# Fitting a nanobody to a DUF3297 family protein

The surface covered by this nanobody is a patch of strands and loops on a DUF3297 family protein from Herbaspirillum. It mixes hydrophobic side chains with asparagines, acidic residues and several lysines.

Target sequence: MNDTAQRPSFPDRLSVDPRSPHYVAAVFEFDVGIKLNGKEFNNVGEYCISEGWIKIPAGRALDRKGNPMMTKLKGQVEPFYR

Starting nanobody: QVQLQESGGGLVQAGGSLRLSCAASGSISNIIFEGWYRQAPGKQRELLASIFDDGSPEYADSVKDRFTISRDNAKNTVYLQINSLKPEDTAVYYCNSLSLTEDGYVVDYWGQGTQVTVSS

Structures and outcomes alike are computed rather than measured, with each effect resting on how a structure prediction model rates the interface. Every trial modifies the reference, meaning the best design so far, and is compared with it. Numbering is sequential along each chain and follows no antibody scheme.

## Asp103Ser/Tyr105Asp

The starting nanobody has no reliable placement on the target, so these CDR3 residues have no contacts to describe. What happens when an aspartate becomes serine and a nearby tyrosine becomes aspartate?

The variant is predicted to bind far better and becomes the reference. The Ser103 backbone and the Asp105 side chain both hydrogen-bond to target Asn42. Its amide can donate and accept hydrogen bonds and may anchor the loop, though neither substitution can be credited alone.

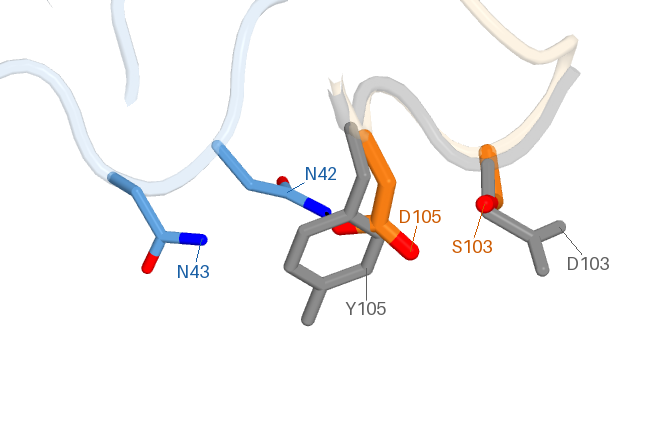
Asp103Ser/Tyr105Asp is shown beside target Asn42 and Asn43, with old side chains gray, new ones orange and target residues blue. Only one of the repeated predictions is pictured each time, with dashes for its possible hydrogen bonds; the text goes by what most predictions agree on, which may be fewer bonds.

## Gly104Val

Gly104 in CDR3 hydrogen-bonds backbone to backbone with target Asn42. How does valine fare in its place?

It scores far below the reference, and the binder can no longer be placed with confidence. A branched, nonpolar side chain may be awkward where the backbones come so close.

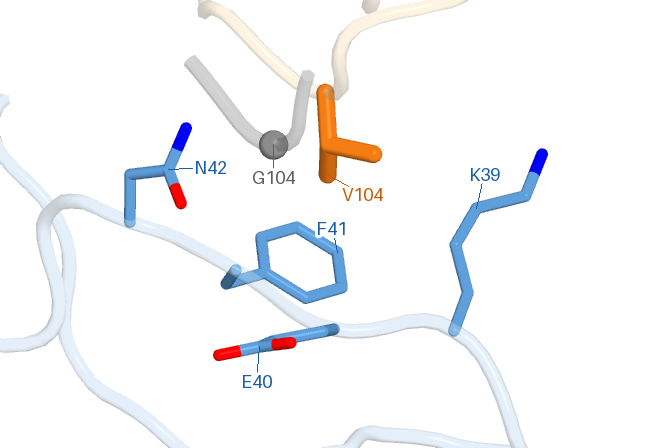
Gly104Val is shown with target Lys39, Glu40, Phe41 and Asn42.

## Leu100Phe/Asp108Glu

In CDR3, Leu100 rests against target Lys39 and Phe41. Binder Asp108 lies against target Ala58 and Gly59 and hydrogen-bonds to the backbone of Arg60. What comes of enlarging both binder residues while keeping their general chemistry?

The pair underperforms greatly in silico and yields no dependable pose. Extra bulk could disturb either site, but the effects cannot be separated.

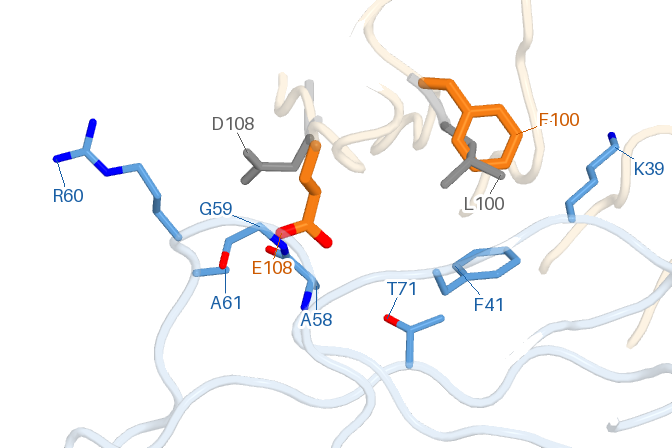
Leu100Phe/Asp108Glu is laid onto the reference's pose near target Lys39, Phe41, Ala58, Gly59 and Arg60.

## Ile32Ala/Glu58Met

Ile32 in CDR1 touches target Phe41, while Glu58 in CDR2 lies along target Lys74 and forms a salt bridge with it. What if the isoleucine is shortened and the glutamate made nonpolar?

Predicted binding is much worse, and the placement becomes uncertain. The cause could be less hydrophobic contact, the missing charge pair, or both.

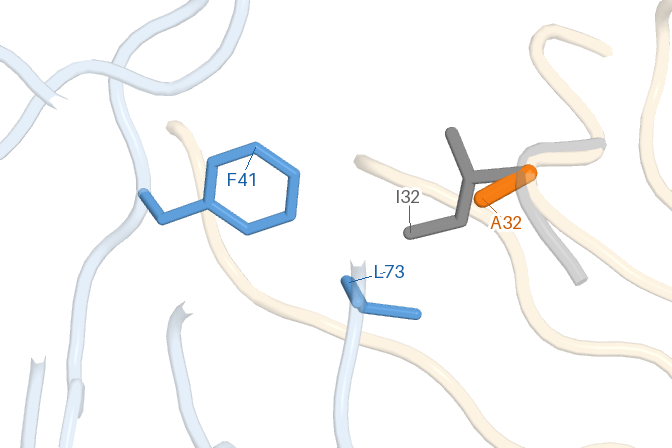
Ile32Ala is laid onto the reference's pose beside target Phe41 and Leu73.

## Phe33Tyr/Asp105Asn/Asp108Ala

Phe33 in CDR1 sits on the target strand carrying Thr71 and Leu73. Binder Asp105 hydrogen-bonds to target Asn42, and binder Asp108 meets target Ala58 through Arg60. What follows from adding a hydroxyl to the ring and removing both negative charges?

The design falls far below the reference, with no trustworthy pose to inspect. A changed bond to target Asn42 is one possibility, but this trial isolates none of the substitutions.

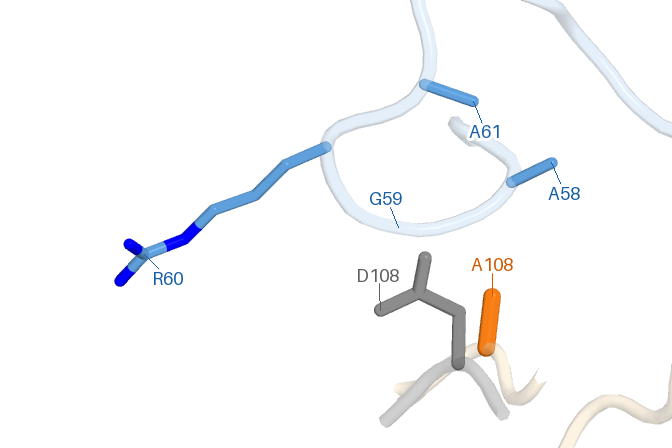
Asp108Ala is shown with target Ala58, Gly59, Arg60 and Ala61.

## Phe33His/Asp53Gln

Binder Phe33 covers target Thr71 and Leu73, whereas Asp53 in CDR2 only grazes target Lys39. How do a smaller, polar ring and a neutral amide compare?

They underperform the reference in silico. His33 keeps contact with target Leu73 and hydrogen-bonds to Thr71, while Gln53 still just brushes target Lys39. The new bond may not repay the lost hydrophobic packing, although removing a negative charge near lysine could also matter.

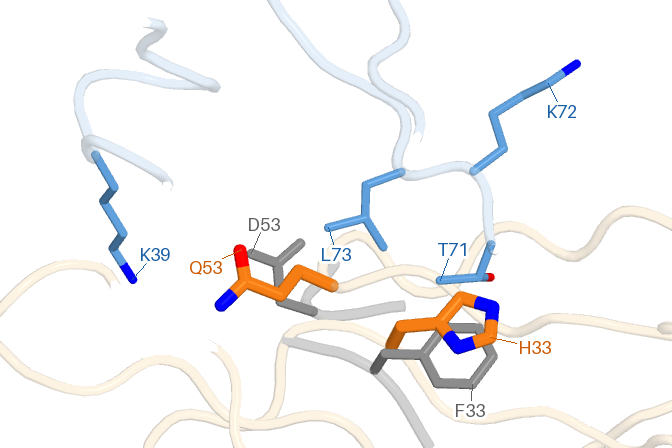
Phe33His/Asp53Gln is shown with target Lys39, Thr71, Lys72 and Leu73.

## Ile32Met/Gly104Leu/Asp108Pro

Binder Ile32 contacts target Phe41, binder Gly104 pairs with the backbone of target Asn42, and binder Asp108 meets the target loop around Gly59. What happens with a flexible methionine in CDR1, plus leucine and proline in CDR3?

The variant is predicted to bind far worse, and no convincing complex emerges. Replacing glycine and introducing proline both restrict the backbone, so CDR3 may be distorted, though no single substitution can be blamed.

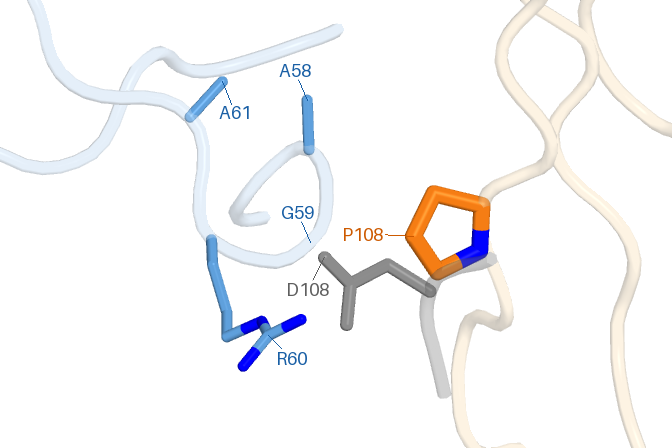
Asp108Pro is shown beside the target stretch from Ala58 to Ala61.

## Leu100Tyr

Leu100 in CDR3 leans on target Lys39 and Phe41. Aromatic rings can pack against both kinds of side chain, so how does tyrosine do here?

It scores below the reference. Tyr100 touches the same partners, but the pose shifts. The backbones of binder Thr101 and Glu102 gain hydrogen bonds to target Lys39, and binder Tyr37 moves from target Met69 to Ala61. In CDR1, Ile32 loses target Phe41 and Phe33 loses target Leu73. Accommodating the ring seems to cost hydrophobic packing elsewhere.

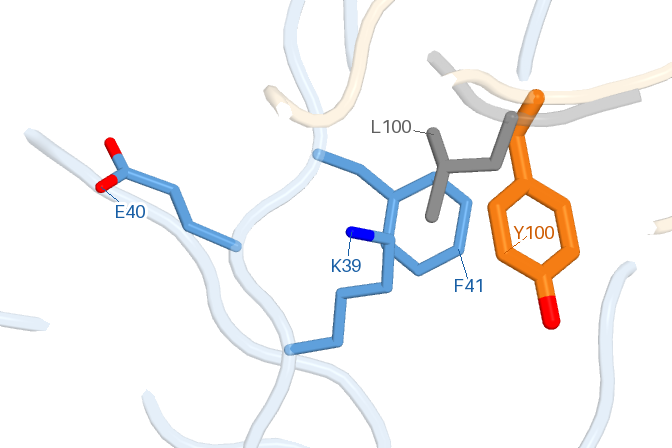
Leu100Tyr is shown with target Lys39, Glu40 and Phe41.

## Phe52Met

Phe52 in CDR2 makes only glancing contact with target Lys72. What comes of exchanging its rigid ring for a flexible chain?

The variant outperforms the reference in silico and takes its place. Met52 nestles against target Leu73, probably because methionine can bend toward a hydrophobic surface that the ring does not reach.

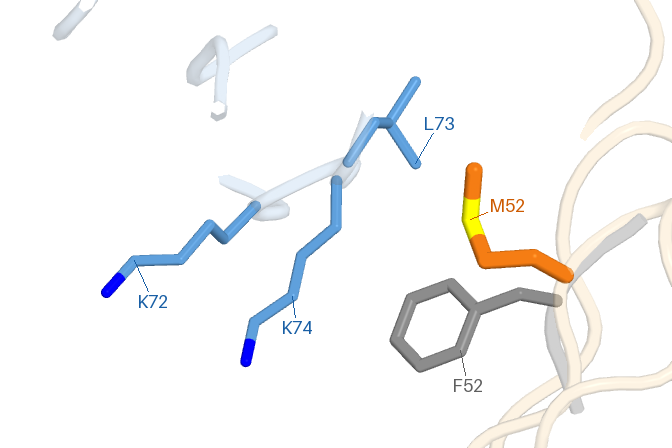
Phe52Met is shown with target Lys72, Leu73 and Lys74.

## Glu58Asp/Leu98Thr/Val106Trp

Binder Glu58 forms a salt bridge with target Lys74. In CDR3, Leu98 touches target Thr71, and Val106 sits against target Phe41 and Ile56. How does the interface respond to a shorter acid, a small polar residue and a large ring?

The score drops far below that of the reference, and the pose is unresolved. Tryptophan may crowd the hydrophobic patch, but the shorter reach of Asp58 or Thr98 could contribute too.

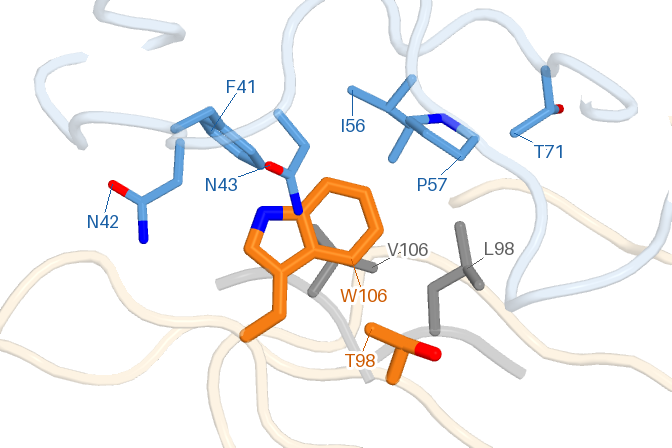
Leu98Thr/Val106Trp is shown near target Phe41, Asn42, Ile56 and Thr71.

## Gly104Ser

Binder Gly104 meets target Asn42 through their backbones. What does a small, polar side chain do at this position?

Serine is predicted to bind far worse in this setting. Ser104 retains the backbone pairing and adds hydrogen bonds to target Asn42 and the backbone of Glu40, while binder Leu98 loses contact with target Thr71. The loop may adjust at the expense of packing, but the contacts do not explain so large a drop.

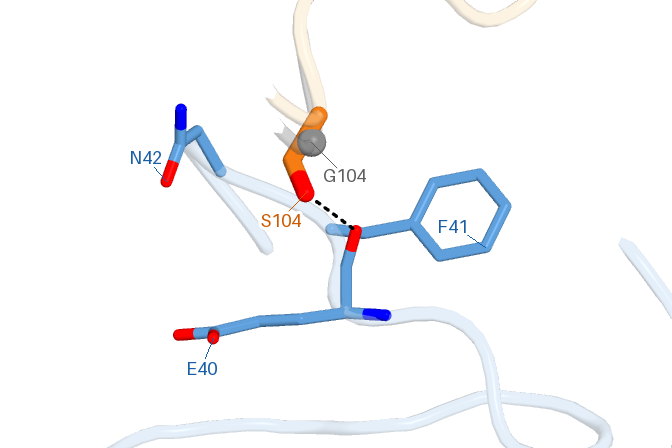
Gly104Ser is shown with target Glu40, Phe41 and Asn42.

## Leu98Lys

Leu98 in CDR3 rests on target Thr71. How does a longer chain with a positive tip compare?

It underperforms in silico. Lys98 still touches target Thr71, while binder Asp108 leaves target Ala58 and gains a hydrogen bond to the backbone of Gly59. A charge may be unwelcome near the nonpolar target residues Ile56 and Leu73.

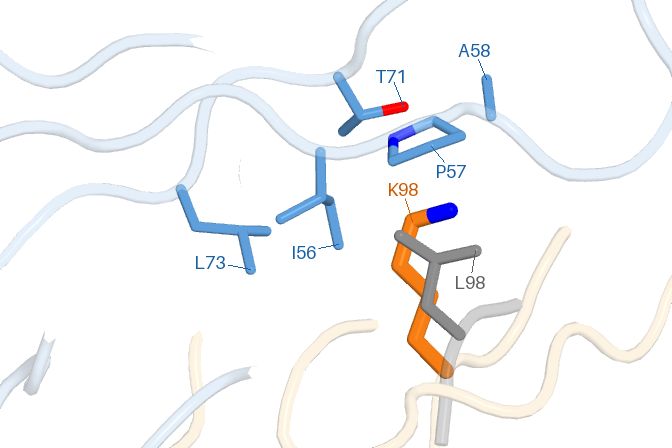
Leu98Lys is shown near target Ile56, Ala58, Thr71 and Leu73.

## Ser56Val/Asp108Ala

Ser56 in CDR2 has no consistent target contact, and binder Asp108 lies against target Ala58 and Gly59. What if both binder positions become nonpolar?

The pair scores below the reference. Val56 finds no steady partner, and Ala108 keeps only target Ala58. Binder Met52 gains contact with target Lys74, and binder Trp110 hydrogen-bonds to the backbone of target Ala58. These mixed changes offer no clear reason for the decline.

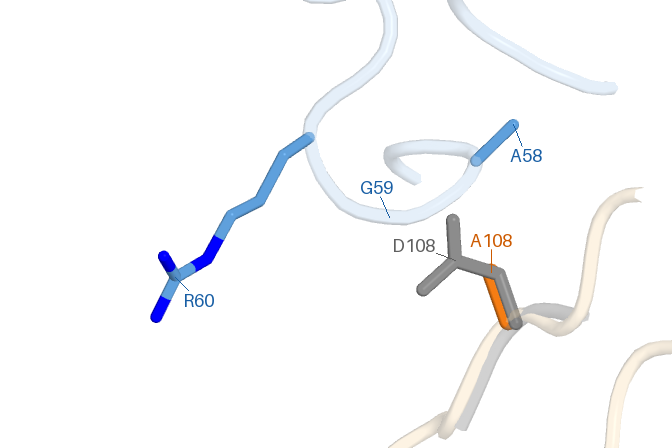
Asp108Ala is shown with target Ala58, Gly59 and Arg60.

## Pro57Thr/Gly104Ser/Asp108Ala

Pro57 in CDR2 makes no lasting contact with the target. Binder Gly104 pairs with the backbone of target Asn42, and binder Asp108 touches target Ala58 and Gly59. What happens when replacing the proline accompanies two substitutions already seen?

Together they outperform the reference in silico, and all three are carried forward. Ser104 keeps the backbone pairing, fits against target Glu40 and Phe41, and hydrogen-bonds to the Glu40 backbone. Ala108 touches target Ala58, whose backbone gains a bond from binder Trp110. Thr57 has no regular partner.

Serine now shows packing that it lacks when introduced alone, which suggests that its value depends on the surrounding loops. The gain belongs to the combination.

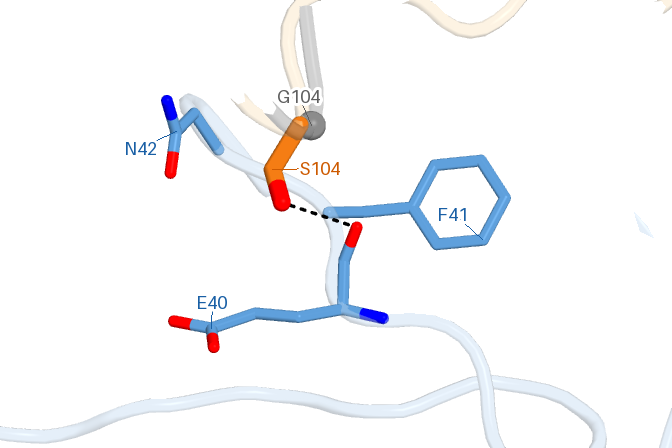
Gly104Ser is shown beside target Glu40, Phe41 and Asn42.

## Phe33Tyr/Glu34Thr/Glu102Arg

Binder Phe33 lies on target Thr71 and Leu73, while Glu34 in CDR1 and Glu102 in CDR3 have no persistent target contacts. What results from adding a ring hydroxyl, neutralizing one acid and reversing the other's charge?

This design is predicted to bind better and becomes the reference. Tyr33 preserves the ring's contacts, and neither Thr34 nor Arg102 engages the target steadily. Binder Tyr37, Arg45 and Trp110 lose their interactions with target Thr71, Met69 and Ala58, respectively.

The contacts do not account for the gain, which might reflect overall charge or loop shape. With Tyr33 and Ala108 both accommodated, Asp105Asn looks more suspect in their earlier shared trial, although the background differs.

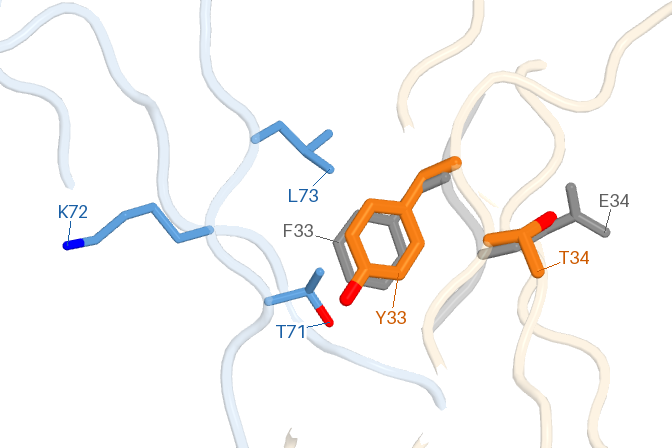
Phe33Tyr/Glu34Thr is shown with target Thr71, Lys72 and Leu73.

## Tyr33Lys

The ring of binder Tyr33 spans target Thr71 and Leu73. How does lysine fare along this strand?

It scores far below the reference. Lys33 touches target Leu73 and hydrogen-bonds to Thr71 and the backbone of Lys72. Binder Ile32 and Met52 gain contact with target Leu73 and Lys74, respectively. However, binder Asp53 loses a salt bridge with target Lys39, and binder Leu98 parts from target Thr71. As with histidine, polar bonds appear to be a poor exchange for a broad, largely nonpolar ring.

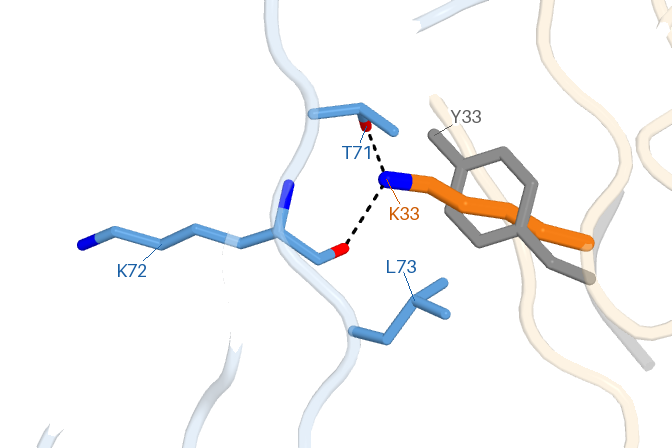
Tyr33Lys is shown with target Thr71, Lys72 and Leu73.

## What this target wants from a binder

The best design combines Phe33Tyr/Glu34Thr/Phe52Met/Pro57Thr/Glu102Arg/Asp103Ser/Gly104Ser/Tyr105Asp/Asp108Ala. It is predicted to bind far better than the starting nanobody, with moderate confidence in the modelled interface.

Final nanobody: QVQLQESGGGLVQAGGSLRLSCAASGSISNIIYTGWYRQAPGKQRELLASIMDDGSTEYADSVKDRFTISRDNAKNTVYLQINSLKPEDTAVYYCNSLSLTRSSDVVAYWGQGTQVTVSS

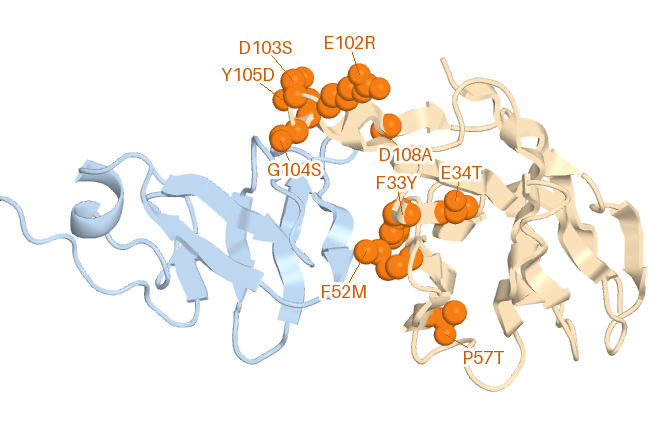
The final complex is shown with the target pale blue, the binder pale orange and side chains that differ from the start as orange spheres.

The predictions favor small polar residues in CDR3 along target Glu40 to Asn42. Binder Ser103, Ser104 and Asp105 all hydrogen-bond to target Asn42, although serine at 104 is favored only in combination. Aliphatic side chains cover the neighboring hydrophobic patch: binder Ile32, Leu100 and Val106 meet target Phe41, with Val106 also reaching target Ile56.

Along target Thr71 and Leu73, the preferred binder residues are phenylalanine or tyrosine at 33, flexible methionine at 52 and leucine at 98. The binder acids Asp53 and Glu58 pair with target Lys39 and Lys74, though neither is tested alone. Binder Ala108 on target Ala58 and framework Gln44 on target Arg64 complete the interface.

The predictions disfavor aromatic rings at binder position 100, branched hydrophobic residues at 104, and lysine at 33 or 98. Above all, they favor preserving hydrophobic packing, since variants that trade it for new hydrogen bonds repeatedly score lower.